Researcher: The site on this secreted bacterial protein mixes leucines and aromatic side chains with polar and charged loops. A minibinder has to cover the greasy parts without stranding polar groups away from water.

The target is: MDAMRTVVLLLATLTCGVSQVQASSPDAWQQLDKTERAACLKTSQLQDVKVLGKQARFDDQVGYDALLLQGRYPQKHMNNRKGLELCLYHRQSGKATVTEWDSVEKR

The starting binder is: MKILRFKSEEQLEEAVEILRERGFSTAYLDPPGEYPDVLVVAGRVNGKLKLGAYEVDGPVAQEGKADPEVQKAFEEAYEEVMSQ

The predicted pose of the binder on its target:
Amino acid sequence: MDAMRTVVLLLATLTCGVSQVQASSPDAWQQLDKTERAACLKTSQLQDVKVLGKQARFDDQVGYDALLLQGRYPQKHMNNRKGLELCLYHRQSGKATVTEWDSVEKR
Amino acid sequence: MKILRFKSEEQLEEAVEILRERGFSTAYLDPPGEYPDVLVVAGRVNGKLKLGAYEVDGPVAQEGKADPEVQKAFEEAYEEVMSQ
Repeated sequence: MDAMRTVVLLLATLTCGVSQVQASSPDAWQQLDKTERAACLKTSQLQDVKVLGKQARFDDQVGYDALLLQGRYPQKHMNNRKGLELCLYHRQSGKATVTEWDSVEKR
Repeated sequence: MKILRFKSEEQLEEAVEILRERGFSTAYLDPPGEYPDVLVVAGRVNGKLKLGAYEVDGPVAQEGKADPEVQKAFEEAYEEVMSQ
């Protein structure tokens, strides 16, 4: 290994060290909102699912955001009936969990 | 399924404040259209996160889905407020 290869390895190390962890900006909050919406939609059991309204953000002691999801039941016997899910997004881990919603729905 | 009927919206919010005093966190979801607001209640009981979600329409809270510990706490807050 000559001095040229050593310099290239150091530069490659520095280049790899150039991180996109500049997540403390205002754009970081917009990215978080997109990420949590995507995670909830991916976790949903409904077809054509969408987020209803804005998230409710719990404080850091709880560490979750709550979202309502609306879509259609995928089972044929449901005749494309609309359904609701409550999604909980754990901000630290990025994990979404959806909960069955048995509430009264507007028709 | 439980329905908690207060005498006023102010009494419902008093019960929600009692939940917060007892260590629960609360947040409202405001879905579009004619859907009622949804009160979400969260707290840790024995180290585990416990949750409740309630449809709120004026002075009425109706359970959508609630862990028993959250439902019990909200019912206790209801009884405390209604005893005033």

Modeller: Every structure and every verdict on binding here is a computed prediction, with nothing measured. The binder's strands lie against target residues including F58, L68 and W101, and one of its loops reaches L52, Q70 and L84. Each mutant is built on the incumbent, the best design so far, and compared with it.

Researcher: What does R44E do? This binder arginine, in strand 3, only grazes the target's Q61 and V62.

Modeller: The edit is predicted to be harmless, and the incumbent stays. The glutamate finds no lasting partner. Since reversing the charge makes so little difference, this position probably contributes little.

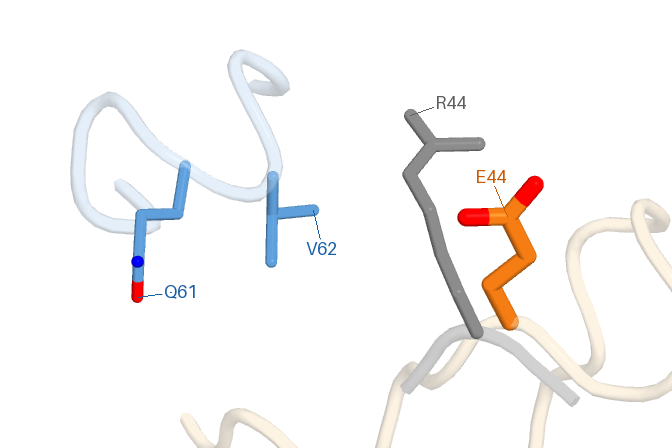
R44E beside target Q61 and V62, with the old side chain gray, the new one orange and target residues blue. The close-ups each come from a single predicted structure, whose polar contacts are dashed; the description keeps to bonds found in a majority of the models.

Researcher: And P32E? That loop proline rests against the target's L52.

Modeller: Predicted affinity is higher, so the edit is carried forward. The glutamate makes no steady contact in this model, but binder V38 now reaches target L68. Proline restricts the backbone, so removing it may let the loop settle differently.

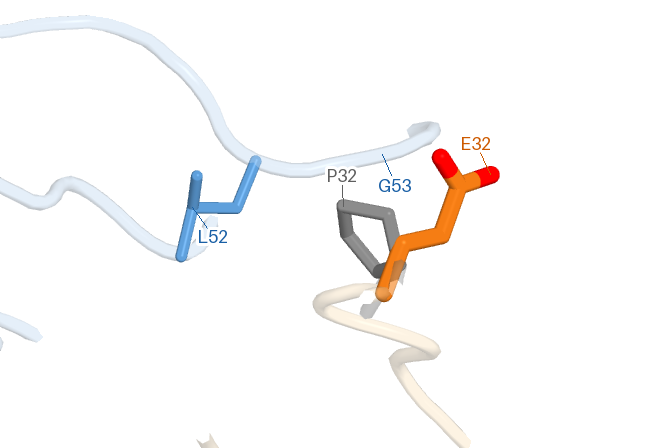
P32E with target L52 and G53.

Researcher: In strand 4, the binder's A53 touches target W101. What happens with A53I?

Modeller: The modelled interface improves greatly, and this mutant becomes the incumbent. Isoleucine keeps W101 and also reaches the target's L86 and T99. Elsewhere, binder V40 gains target L86, and binder Y35 gains target E105. Alanine probably leaves a gap that the larger hydrophobic side chain fills, and isoleucine's branched shape suits a strand.

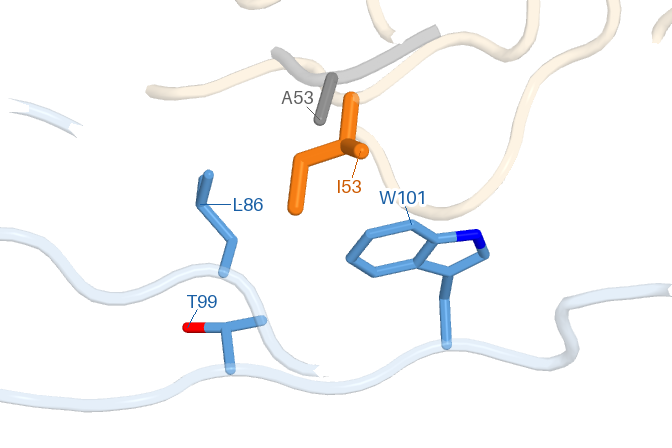
A53I among target L86, T99 and W101.

Researcher: How about P31L, at the loop proline that lies against target L68?

Modeller: That mutant is expected to be a much weaker binder and is dropped. Leucine touches both L52 and L68 on the target, but binder I53 loses target T99. This proline may hold the loop in a useful shape, or leucine's bulk may shift the binder. An added hydrophobic contact does not guarantee a better fit.

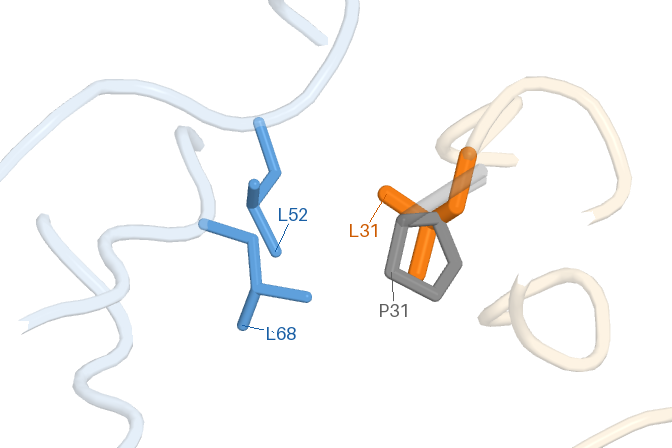
P31L with target L52 and L68.

Researcher: What about A27F, L51M and D57I together? Binder A27 in strand 2 touches target F58. In strand 4, L51 meets target L88, while D57 has no regular partner.

Modeller: Predicted affinity is far lower, so none is kept. The phenylalanine spreads over the target's A56, R57 and F58, the methionine still meets L88, and the isoleucine stays out of contact. The ring may be too bulky, but the contacts don't identify a culprit among these edits.

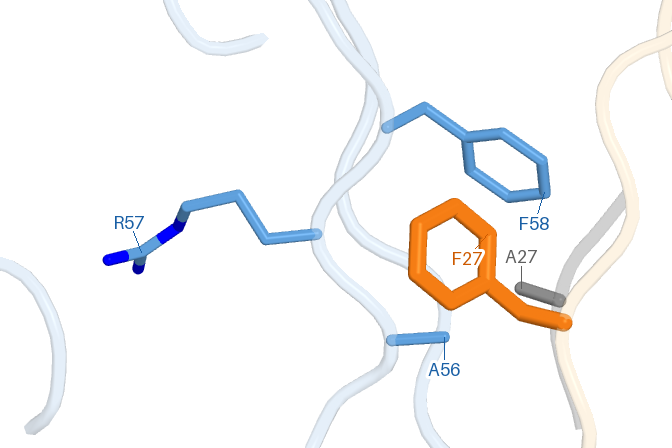
A27F with target A56, R57 and F58.

Researcher: Take E34R, Y35H and R44L as a set. In the incumbent, binder E34 sits near the like charge of target E105 and forms a backbone hydrogen bond with K106. Binder Y35 hydrogen-bonds to target Q70 and leans on L84, V104 and E105. Binder R44 here hydrogen-bonds to the backbone of target Q61 and V62.

Modeller: The modelled interface deteriorates sharply, and the incumbent stands. The mutant cannot be placed reliably on the target, so there are no new contacts to read. Histidine is shorter than tyrosine and might miss its partners, although any of these edits could be responsible.

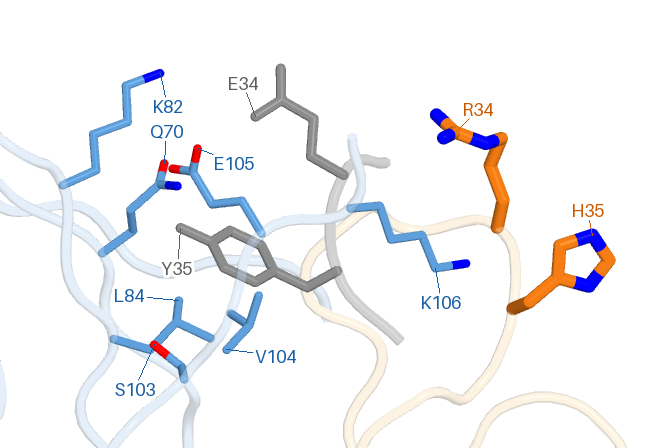
Y35H and E34R, laid onto the earlier design's pose, near target Q70, L84, V104, E105 and K106.

Researcher: Binder S25, in strand 2, touches target F58 and hydrogen-bonds to D59. How does S25K fare?

Modeller: It is predicted to diminish binding severely and is discarded. The lysine forms a salt bridge with target D59, hydrogen-bonds to Q61 and touches F58 and V62, while binder Y35 loses target E105. Those contacts alone don't explain so large a drop. Confining a long, flexible side chain and stripping water from its charge may cost more than the salt bridge returns.

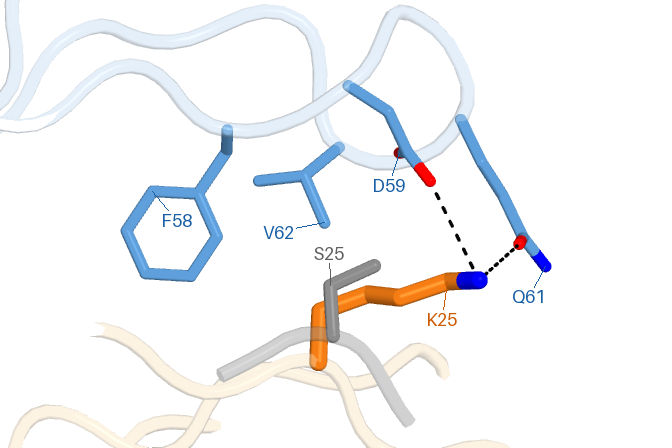
S25K with target F58, D59, Q61 and V62.

Researcher: What comes of P36S, where the binder's loop proline meets target K106?

Modeller: Predicted affinity is essentially unchanged, leaving the incumbent in place. Serine only brushes the target's V104 and K106, which suggests that neither the proline's rigidity nor its contact is essential.

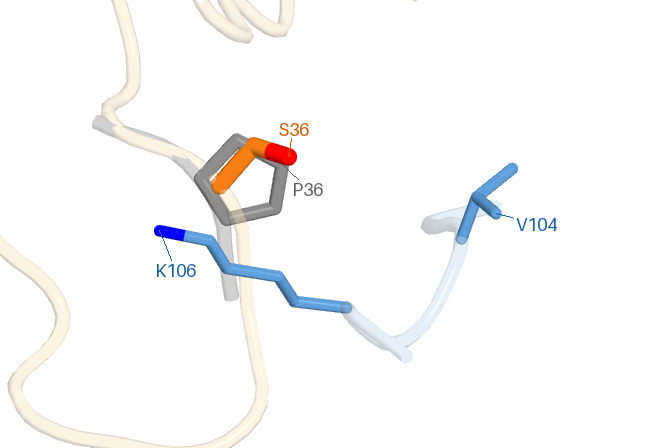
P36S near target V104 and K106.

Researcher: And L29V in strand 2? The leucine sits against the target's Q55, A56, A66 and L68.

Modeller: This is expected to be a weaker binder, so leucine stays. Valine retains only target L68. It is still hydrophobic, but it is a carbon shorter and apparently cannot span the patch.

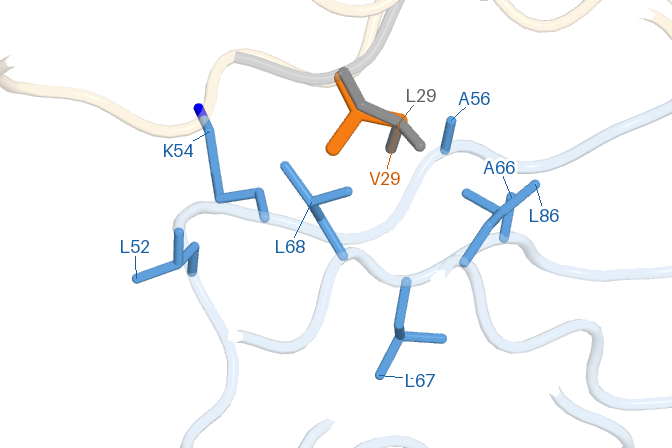
L29V amid target residues including A56, A66 and L68.

Researcher: Binder A42, in strand 3, faces target F58 and V62. What is the prediction for A42N?

Modeller: The edit is predicted to be very harmful and is rejected. No trustworthy arrangement of the complex emerges. A likely reason is that asparagine's amide needs hydrogen-bond partners, which those nonpolar side chains cannot supply.

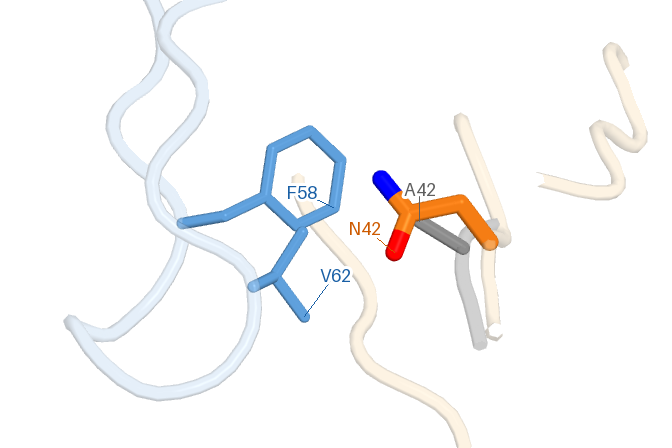
A42N beside target F58 and V62.

Researcher: What does A27M do by itself, at the binder alanine touching target F58?

Modeller: The modelled interface holds about level, so alanine remains. Methionine keeps F58 and adds target A56 without evident benefit. There seems to be room for a flexible side chain, though that doesn't settle whether the rigid phenylalanine tried earlier is tolerated.

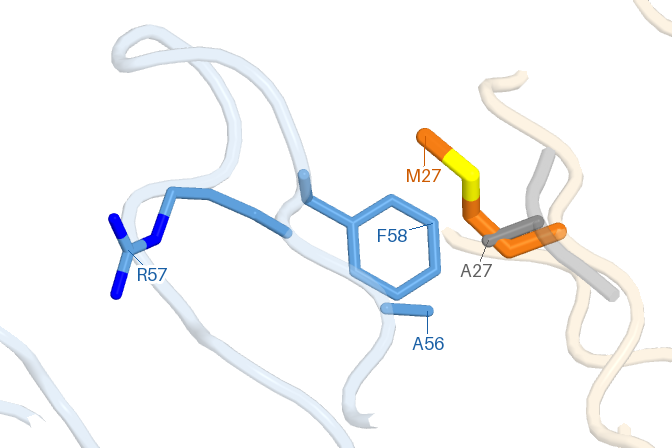
A27M with target A56, R57 and F58.

Researcher: In strand 5, the binder's G64 makes only glancing contact with target W101. How does G64V compare?

Modeller: Predicted affinity is lower, and glycine is retained. Valine does sit against W101, while binder Y35 shifts, nestling against target Q70 and losing E105. The valine may crowd the tryptophan or strain a backbone suited to glycine, but the contacts leave the cause open.

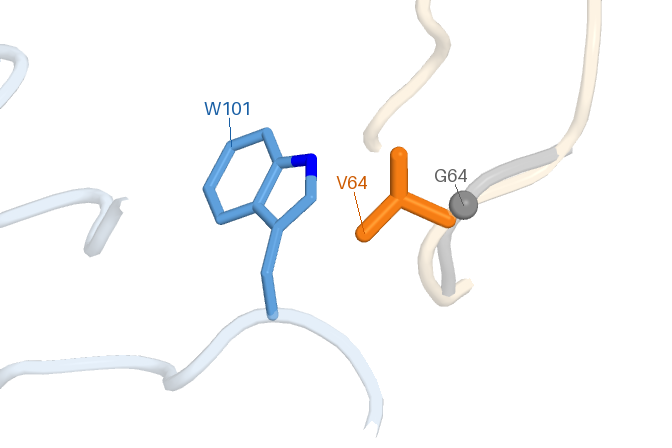
G64V beside target W101.

Researcher: What about E32Y? In the incumbent's model, this loop glutamate lies against target G53.

Modeller: It is predicted to be harmless, and the incumbent is unchanged. Tyrosine finds no stable contact, and binder Y35 loses its hydrogen bond to target Q70. With such different side chains faring alike, the earlier gain here probably comes from removing proline rather than adding charge.

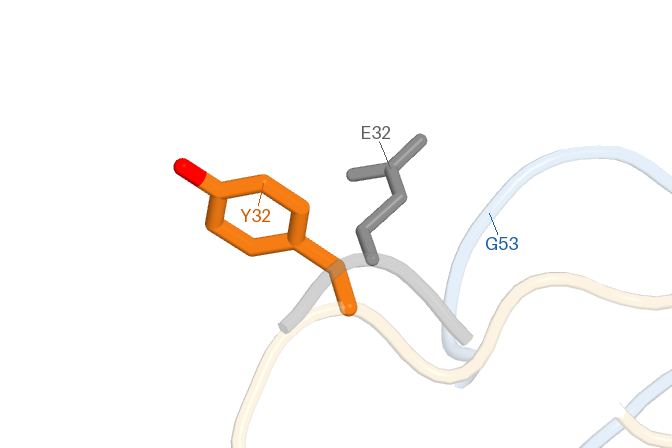
E32Y near target G53.

Researcher: Consider A42L, E55Q and Q62E together. Binder A42 touches target F58 and V62, binder E55 in strand 4 hydrogen-bonds to target W101, and binder Q62 in strand 5 has no steady partner.

Modeller: The combination is predicted to boost binding and becomes the incumbent. Binder L42 keeps the alanine's partners and adds target L88. Binder Q55 keeps the hydrogen bond to target W101, lies along W101, S103 and V104, and hydrogen-bonds to the backbone of V104. Binder E62 also touches target V104. Elsewhere, binder G33 gains a backbone hydrogen bond to target K106, binder P36 meets target E105, and binder L51 reaches target L86.

Leucine plausibly suits the nonpolar patch where asparagine fares badly. Glutamine can also donate a hydrogen bond to a backbone carbonyl, which charged glutamate cannot. Still, no mutant isolates these edits, so they share the credit.

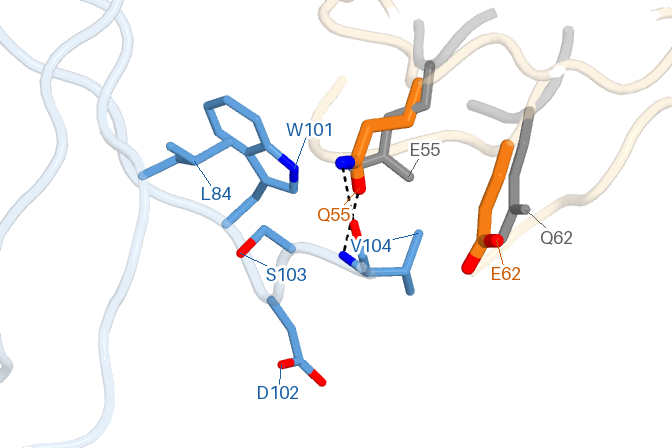
E55Q and Q62E with target residues including W101, S103 and V104.

Researcher: Binder E34 still lies near the like charge of target E105, with its backbone bonded to K106. What does E34K do?

Modeller: Predicted affinity stays about the same, so the edit is not adopted. Lysine rests against E105 and preserves the backbone bond, while binder G33 loses its own bond to target K106. Water may screen the charges at this loop, leaving little repulsion to relieve.

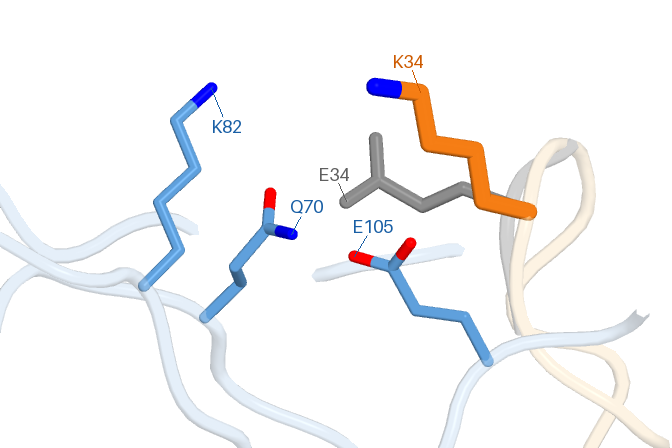
E34K with target Q70, K82 and E105.

Researcher: And Y35V? The binder's tyrosine hydrogen-bonds to target Q70 and contacts L84, S103, V104 and E105.

Modeller: The modelled interface deteriorates, and tyrosine stays. Valine holds only target L84, and binder G33 again loses its bond to target K106. The ring's breadth and reach seem to matter, which would also fit the poor result for the histidine-containing mutant.

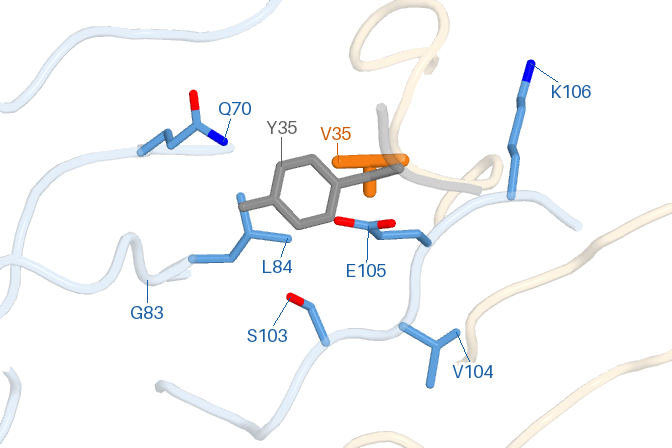
Y35V amid target residues including Q70, L84, V104 and E105.

Researcher: Which design comes out best overall?

Modeller: The one carrying P32E, A53I, A42L, E55Q and Q62E. It is expected to be a far stronger binder than the start, and its interface is modelled with confidence.

Its sequence is: MKILRFKSEEQLEEAVEILRERGFSTAYLDPEGEYPDVLVVLGRVNGKLKLGIYQVDGPVAEEGKADPEVQKAFEEAYEEVMSQ

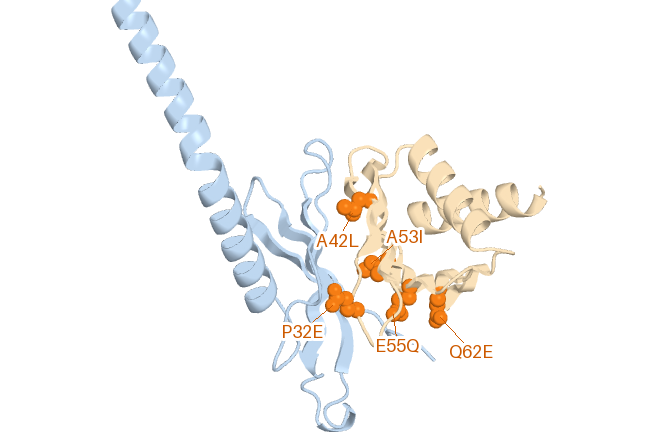
The final complex, with the target pale blue, the binder pale orange and side chains that differ from the start as orange spheres.

Researcher: So what does this target want from a binder?

Modeller: The predictions favor well-fitted hydrophobic side chains on the binder's strands. Isoleucine at 53, against target L86, T99 and W101, gives the clearest gain. Leucine at 29 has the length to cover target A56, A66 and L68, and a nonpolar residue at 42 suits target F58 and V62. Glutamine at 55 and glutamate at 62 meet the target loop around V104, though they are supported only alongside L42.

In the binder's loop, the predictions favor proline at 31, tyrosine at 35 and replacing proline at 32. Charge at 34 or 44 seems to matter little. They argue against asparagine at 42, shortening the side chain at 29 or 35, and enlarging S25 to lysine or G64 to valine, even when that adds contacts.